Student: The target is a maturase from the Terrabacteria group, possibly just one domain: MHDSDFRIVTRFQSEFRGLAEYYQLAYNRHRLGLLRWITERSLTKTLGHKNKISVNKVWNRYRATWQTPAGPRRGLQVKVERGKGKKPLVARWGGVSLARRTTRVTLKDELPVVWRKRPAELIDRLMSGRCELCKAQTEVEVHHIRRLSDLRPGSQVQQPDWAKQMASRRRKALIVCRDCHSGIHSGPSVRQDSVESTLESRVR

The starting nanobody, numbered sequentially, is: QVQLQESGGGLVQAGGSLRLSCAASGSISSDYVMGWYRQAPGKQREFVAISYAGYTLYAGSVKGRFTISRDNAKNTVYLQMNSLEPEDTAVYYCNVYEPGADYWGQGTQVTVSA

Co-folded model of the target and the binder:
Amino acid sequence: MHDSDFRIVTRFQSEFRGLAEYYQLAYNRHRLGLLRWITERSLTKTLGHKNKISVNKVWNRYRATWQTPAGPRRGLQVKVERGKGKKPLVARWGGVSLARRTTRVTLKDELPVVWRKRPAELIDRLMSGRCELCKAQTEVEVHHIRRLSDLRPGSQVQQPDWAKQMASRRRKALIVCRDCHSGIHSGPSVRQDSVESTLESRVR
Amino acid sequence: QVQLQESGGGLVQAGGSLRLSCAASGSISSDYVMGWYRQAPGKQREFVAISYAGYTLYAGSVKGRFTISRDNAKNTVYLQMNSLEPEDTAVYYCNVYEPGADYWGQGTQVTVSA
């Protein structure tokens, strides 16, 4: 039950790394910088809301540089002390390489055009800048789940609209505005403000 | 370390145009996300436009009327605002993002009269 900044940072880094690796062969991989930008802003806003501090204070608290075999990296770092004789647990955001993969696929391992389009889908959706729930053209964030089974409809609980959209499209990532993303994190319900908003939700 | 200076704001009648400029001190990599946000009185700061690696993205309320561009040789990003409406009245902020850092300008006032 205790929600920690360590767990939040670990989750954001793991999910971004997974998405970056999933799209490592995409021809538009260089645009993952936008995903990094959006995800970092979402992370710092999440930490700020949780701790009731400004994003600037989140950076003051957690900004760090660390060494890796490939050189120094910058980002956010959360350390959790574990007691005597144990190394602290360290969660880091940042340092995920966006360099294009240099290893070539062999000629007999030709990739179908459909497969290439599939890894690029998230990047293209992100580039549209449209909230996939309310359709607003605004600053967007990414909501990501580990497994499609996590969207299961509860027998006693109505499945929220965001989960229905992800399940119907068999997607592990949803592009949403800040308001809709806050609604996802605060619970299963999404406010219905108008008939037009309701109609937009039903389109997909 | 980047410092940002906006200019080009002012008073304009509805239907008019303005061009905002944001000059950055120091070197700006083409990998940086540069953009514009605005804040109307009593409202939260909202996204207007960004430019990254030849890609542009606009808020729906300004798409087709506003154009973001950048001159990397001058370390400057521009916002051409056409067909201005009173709802566009706000303080406009320049933003530059590099991994691990956000930089913001002080803002420039844009006022659109009916």

Tutor: All structures and outcomes here are computed predictions, untested by experiment.

Student: What does Y52→Q do in the nanobody's CDR2?

Tutor: It is predicted to bind worse, with no reliable placement on the target. Y52 hydrogen-bonds to the backbone of target H30 and lies against G33 and L34. Glutamine can also hydrogen-bond, so the ring is probably what is missed.

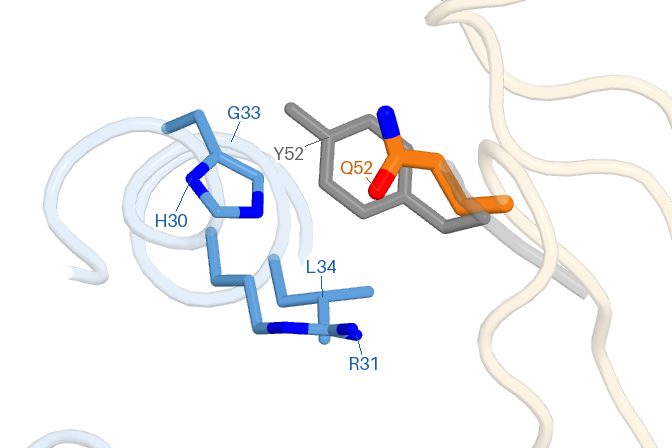
Y52→Q overlaid on the earlier pose near target H30, G33 and L34, with the old side chain gray, the new orange and the target blue. Throughout, dashed lines are the polar contacts of just the one model drawn; the description keeps to bonds found in a majority of the models.

Student: What about I50→R and L57→F in CDR2, with Y97→R in CDR3?

Tutor: The combination is expected to hurt, and its pose is uncertain. I50 and Y97 rest on target W37, Y97 hydrogen-bonds to E40, and L57 meets M127. Arginines may suit this partly nonpolar patch poorly.

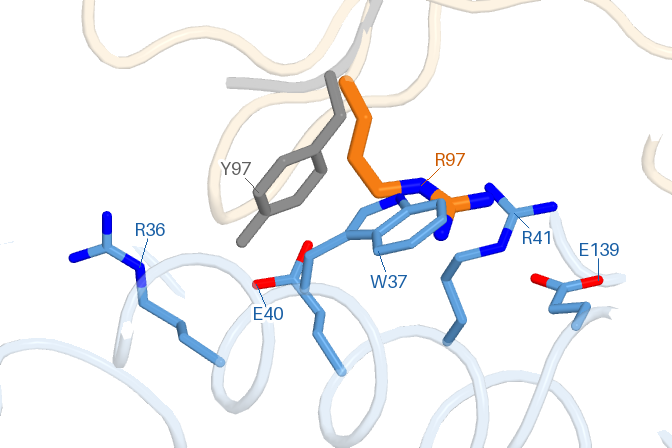
Y97→R overlaid on the earlier pose near target W37, E40 and R41.

Student: And V33→L in CDR1, with A53→D and Y55→G in CDR2?

Tutor: This step is predicted to be damaging, leaving no trustworthy pose. V33 touches target W37, A53 grazes H30, and Y55 covers R31 and L34. Glycine gives up that cover, though any of the three could be responsible.

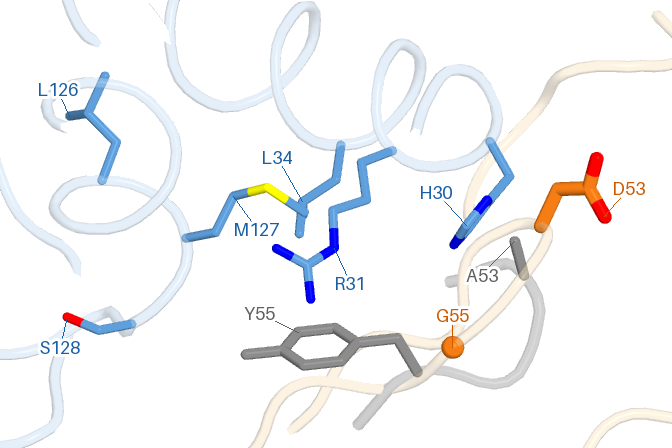
Y55→G and A53→D near target H30, R31 and L34.

Student: Suppose we pair Y55→T with Y97→L?

Tutor: Predicted binding is worse, and the placement is unsettled. Both rings go, one from target R31 and L34, the other from W37 and E40. Leucine also cannot hydrogen-bond to E40, which may matter.

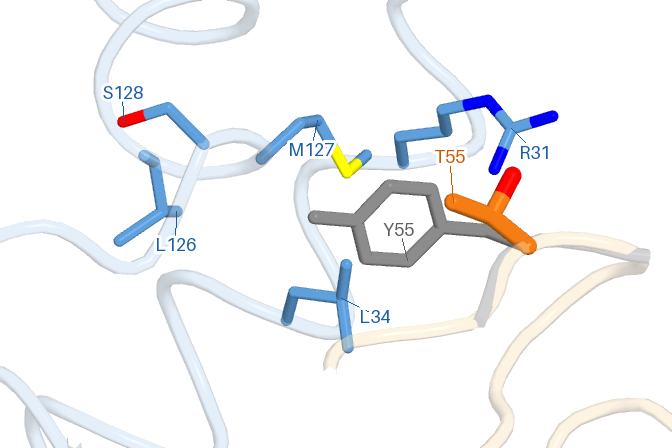
Y55→T overlaid on the earlier pose near target R31 and L34.

Student: How do Y55→M and, in CDR3, A101→Y fare?

Tutor: The pair is predicted to bind better and becomes the working design. The pose shifts, and M55 reaches target H30 as well as R31 and L34. Y101 lies against target R63 and R74, where alanine only brushed E40 and R63, while the nanobody's P99 gains a backbone hydrogen bond to R74. Aromatic rings pair well with arginines, but either mutation could supply the gain.

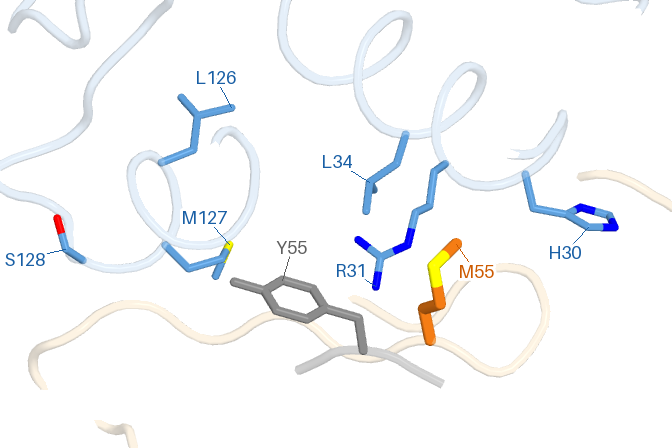
Y55→M near target H30, R31 and L34.

Student: What follows from Y58→H in CDR2?

Tutor: It is predicted to be tolerated, with no real change, so we keep Y58. Neither side chain makes lasting contact with the target.

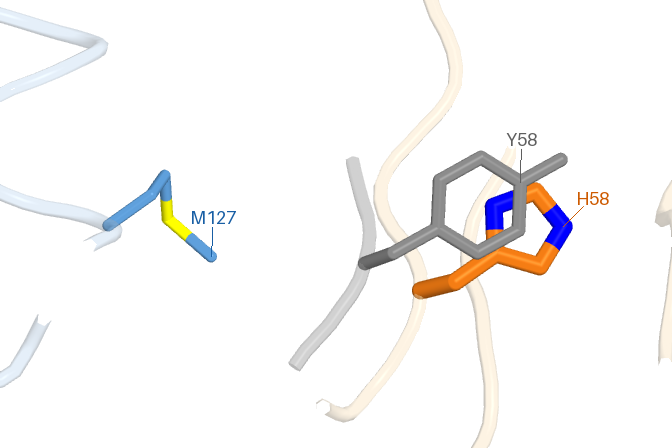
Y58→H with target M127.

Student: How about Y97→L, P99→A and Y101→F, all in CDR3?

Tutor: They are expected to hurt badly, and no dependable pose emerges. Leucine cannot keep Y97's hydrogen bond to target E40, alanine may loosen the backbone that bonds to R74, and phenylalanine removes the hydroxyl from the ring beside R63 and R74.

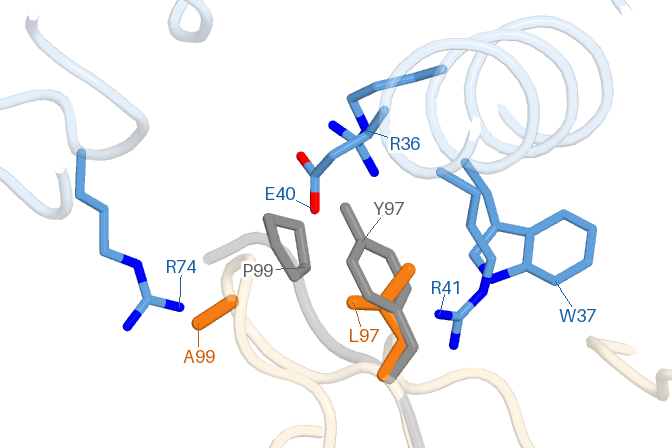
Y97→L and P99→A overlaid on the earlier pose near target W37, E40 and R74.

Student: And E98→P in the same loop?

Tutor: Predicted binding is about the same, and E98 stays. In the working design it only skims target R74. Proline loses that contact and neighboring P99's hydrogen bond to R74, so neither seems essential here.

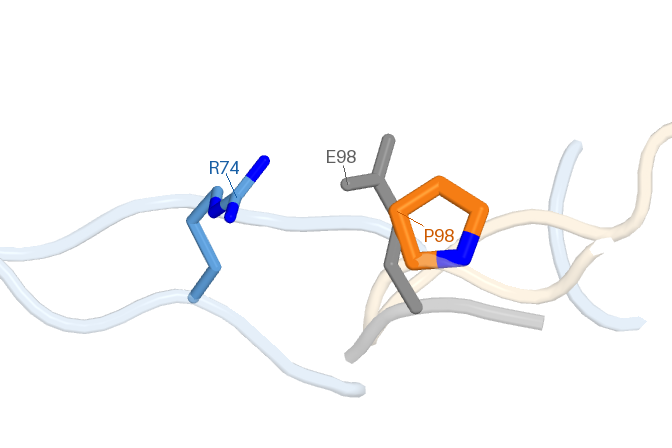
E98→P with target R74.

Student: What happens with Y52→D, Y97→F and, in CDR3, D102→L?

Tutor: That set is predicted to bind far worse, without a credible pose. It removes the ring against target H30, G33 and L34, the hydroxyl bonded to E40, and the charge paired with R41. Each loss could contribute.

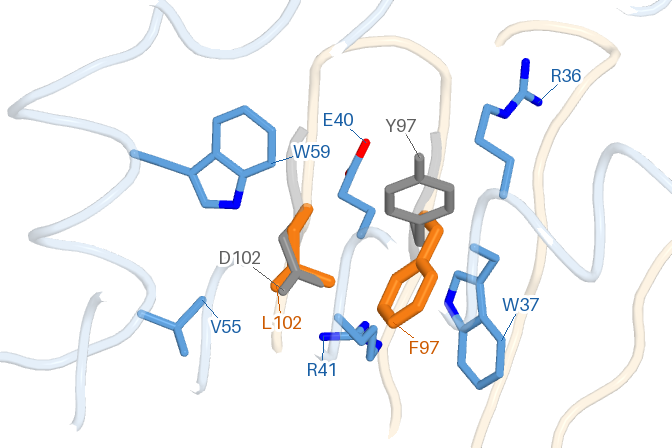
Y97→F and D102→L overlaid on the earlier pose near target W37, E40 and R41.

Student: What of A53→G and M55→A, with G100→A in CDR3?

Tutor: This step is predicted to be advantageous, and all three enter the working design. G53 touches target H30 less, while A55 still meets H30, R31 and L34. A100 keeps the backbone hydrogen bond to target R63 and adds contact with W59 and R74.

The pose shifts too: nanobody Y52 leaves target L34, I50 reaches it, and L57 gains W37 and I38. Smaller CDR2 side chains may let the loop settle closer, or the new methyl at 100 may fill a gap.

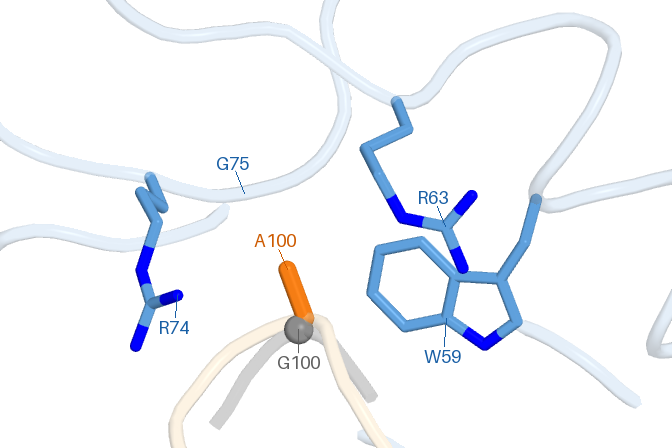
G100→A near target W59, R63 and R74.

Student: Then G53→D and G54→S in CDR2, with Y97→F?

Tutor: These are predicted to be very damaging, and the nanobody finds no clear position. Both glycines sit lightly against target H30, where side chains might strain the turn. Phenylalanine keeps a ring but cannot hydrogen-bond to target E40.

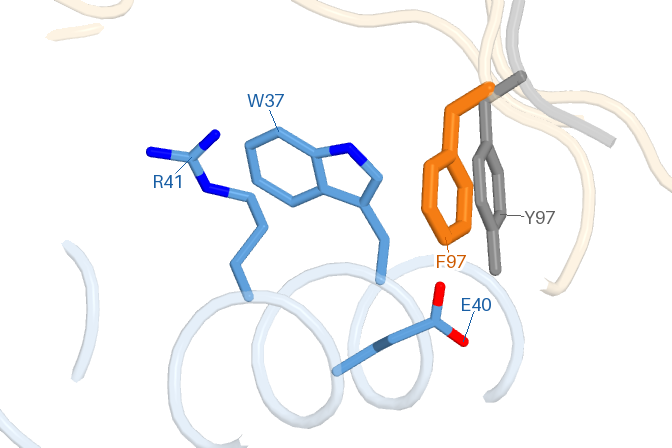
Y97→F near target W37, E40 and R41.

Student: Where do G53→V, T56→S and Y58→G in CDR2 lead?

Tutor: To worse predicted binding. Positions 53 and 56 still just brush target H30 and L34, and 58 loses a faint contact with M127. Elsewhere, Y52 regains target L34, but L57 loses L34 and W37, and nanobody D31 loses its salt bridge to target R29. The cost may come from how the loop sits.

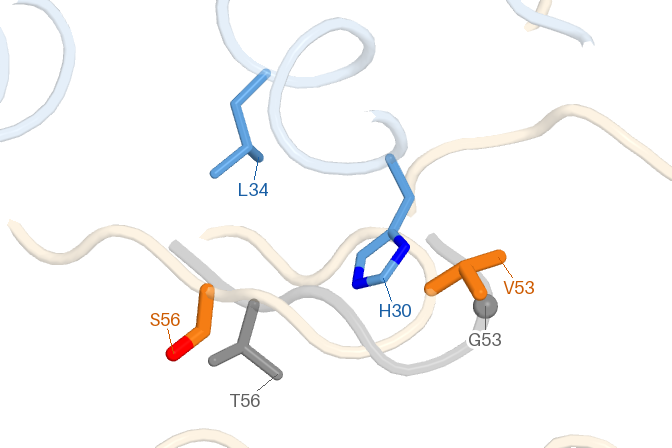
G53→V and T56→S near target H30 and L34.

Student: What does L57→Y do alone?

Tutor: It is expected to hurt. Leucine nestles among target L34, W37, I38 and M127, whereas tyrosine keeps only M127, suggesting that the larger, flat ring fits this hydrophobic patch poorly. Contacts rearrange elsewhere too: nanobody A100 gains a hydrogen bond to target E40, but D31 loses R29, A55 loses H30, and P99 loses its bond to R74.

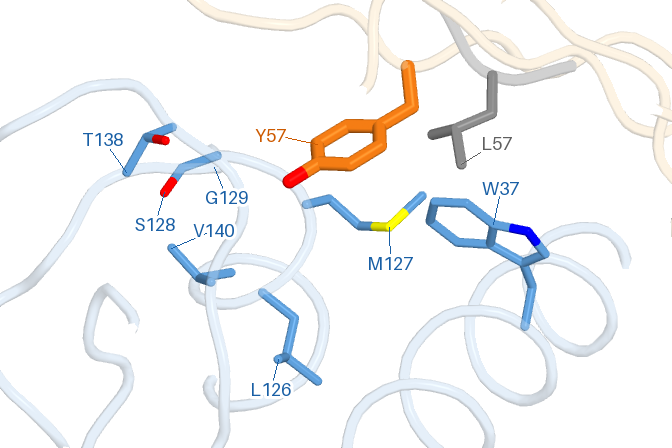
L57→Y near target W37 and M127.

Student: And Y58→Q with P99→L?

Tutor: The pair is predicted to bind much worse. Q58 drops the light contact with target M127, L99 leans on R74 in place of the backbone hydrogen bond, and L57 slips off L34 and W37. Losing that bond was tolerated with E98→P, so a changed loop shape may matter more, though the contacts do not settle it.

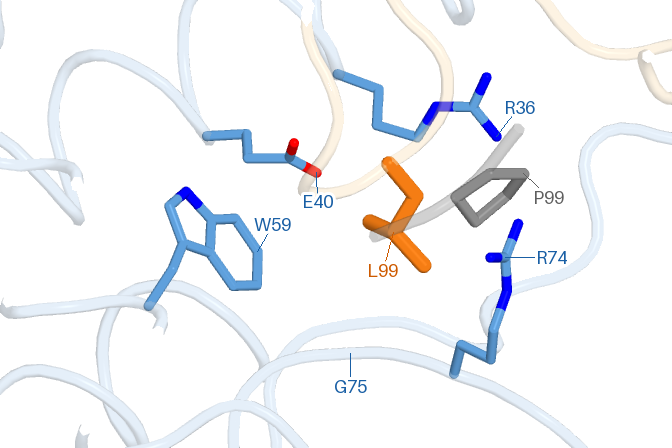
P99→L near target R36, W59 and R74.

Student: What about V33→Y?

Tutor: It is expected to help, and joins the working design. Valine by now only grazes target W37. Tyrosine spans target G33, R36 and W37, and hydrogen-bonds to R36 and the G33 backbone. Nanobody G54 also gains a backbone hydrogen bond to target H30, and Y52 reaches L98. These gains apparently outweigh D31 losing target R29, I50 losing L34 and Y97 losing W37.

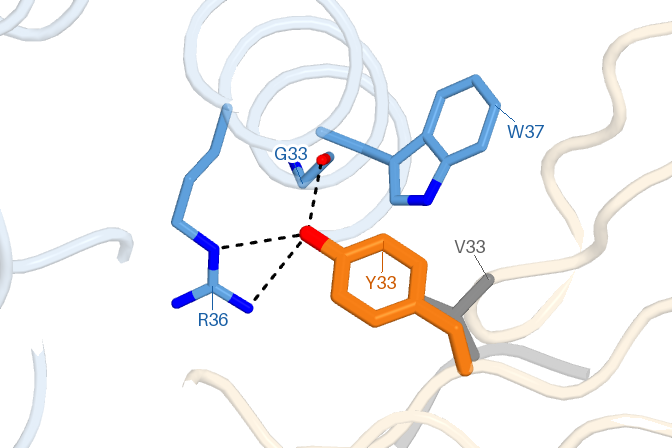
V33→Y near target G33, R36 and W37.

Student: And D31→W in CDR1, with Y52→D and A55→L?

Tutor: Predicted binding is far worse, with no convincing pose. Tryptophan cannot keep D31's salt bridge, now to target R36, and aspartate removes the ring against H30, G33 and L98. Y52→Q already hurt alone, making position 52 a plausible culprit.

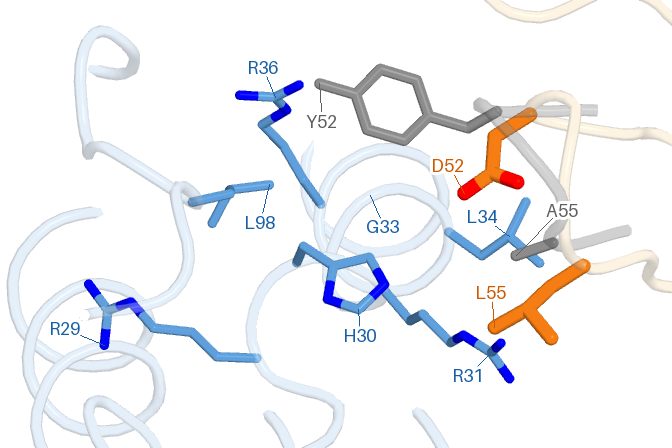
Y52→D and A55→L overlaid on the earlier pose near target H30, R31, G33 and L34.

Student: Which design comes out best?

Tutor: The one carrying V33→Y, A53→G, Y55→A, G100→A and A101→Y. It is predicted to bind far better than the start, with a confidently modelled interface: QVQLQESGGGLVQAGGSLRLSCAASGSISSDYYMGWYRQAPGKQREFVAISYGGATLYAGSVKGRFTISRDNAKNTVYLQMNSLEPEDTAVYYCNVYEPAYDYWGQGTQVTVSA

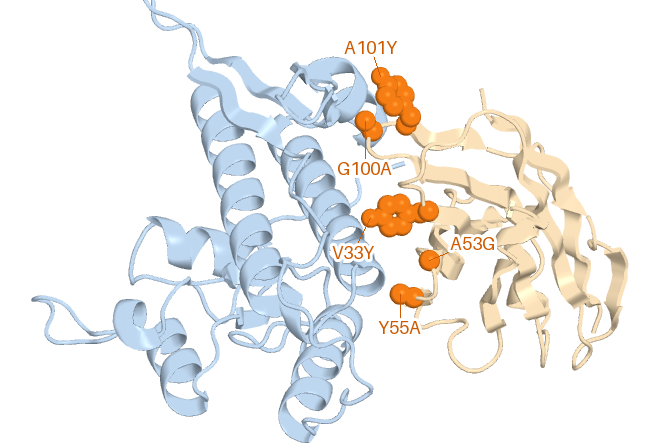
The final complex, with the target pale blue, the nanobody pale orange and changed side chains as orange spheres.

Student: So what does this target want from a binder?

Tutor: The predictions favor close cover of its helical surface from H30 to E40. Single mutations give the clearest evidence: tyrosine at nanobody position 33 for hydrogen bonds and contact with target G33, R36 and W37, tyrosine at 52 beside H30, and leucine at 57 against L34, W37, I38 and M127.

Combined steps favor small residues at 53 to 55, with A100 and Y101 against the target's W59, R63 and R74 patch. They also support keeping Y97 for its hydrogen bond to target E40, and P99, though neither was changed alone. Nanobody D31 and E98 pair with target R36 and R74 in the final model, although proline at 98 was tolerated earlier.

The predictions argue against a smaller polar residue at 52 or tyrosine at 57, and less directly against replacing Y97 or enlarging position 53.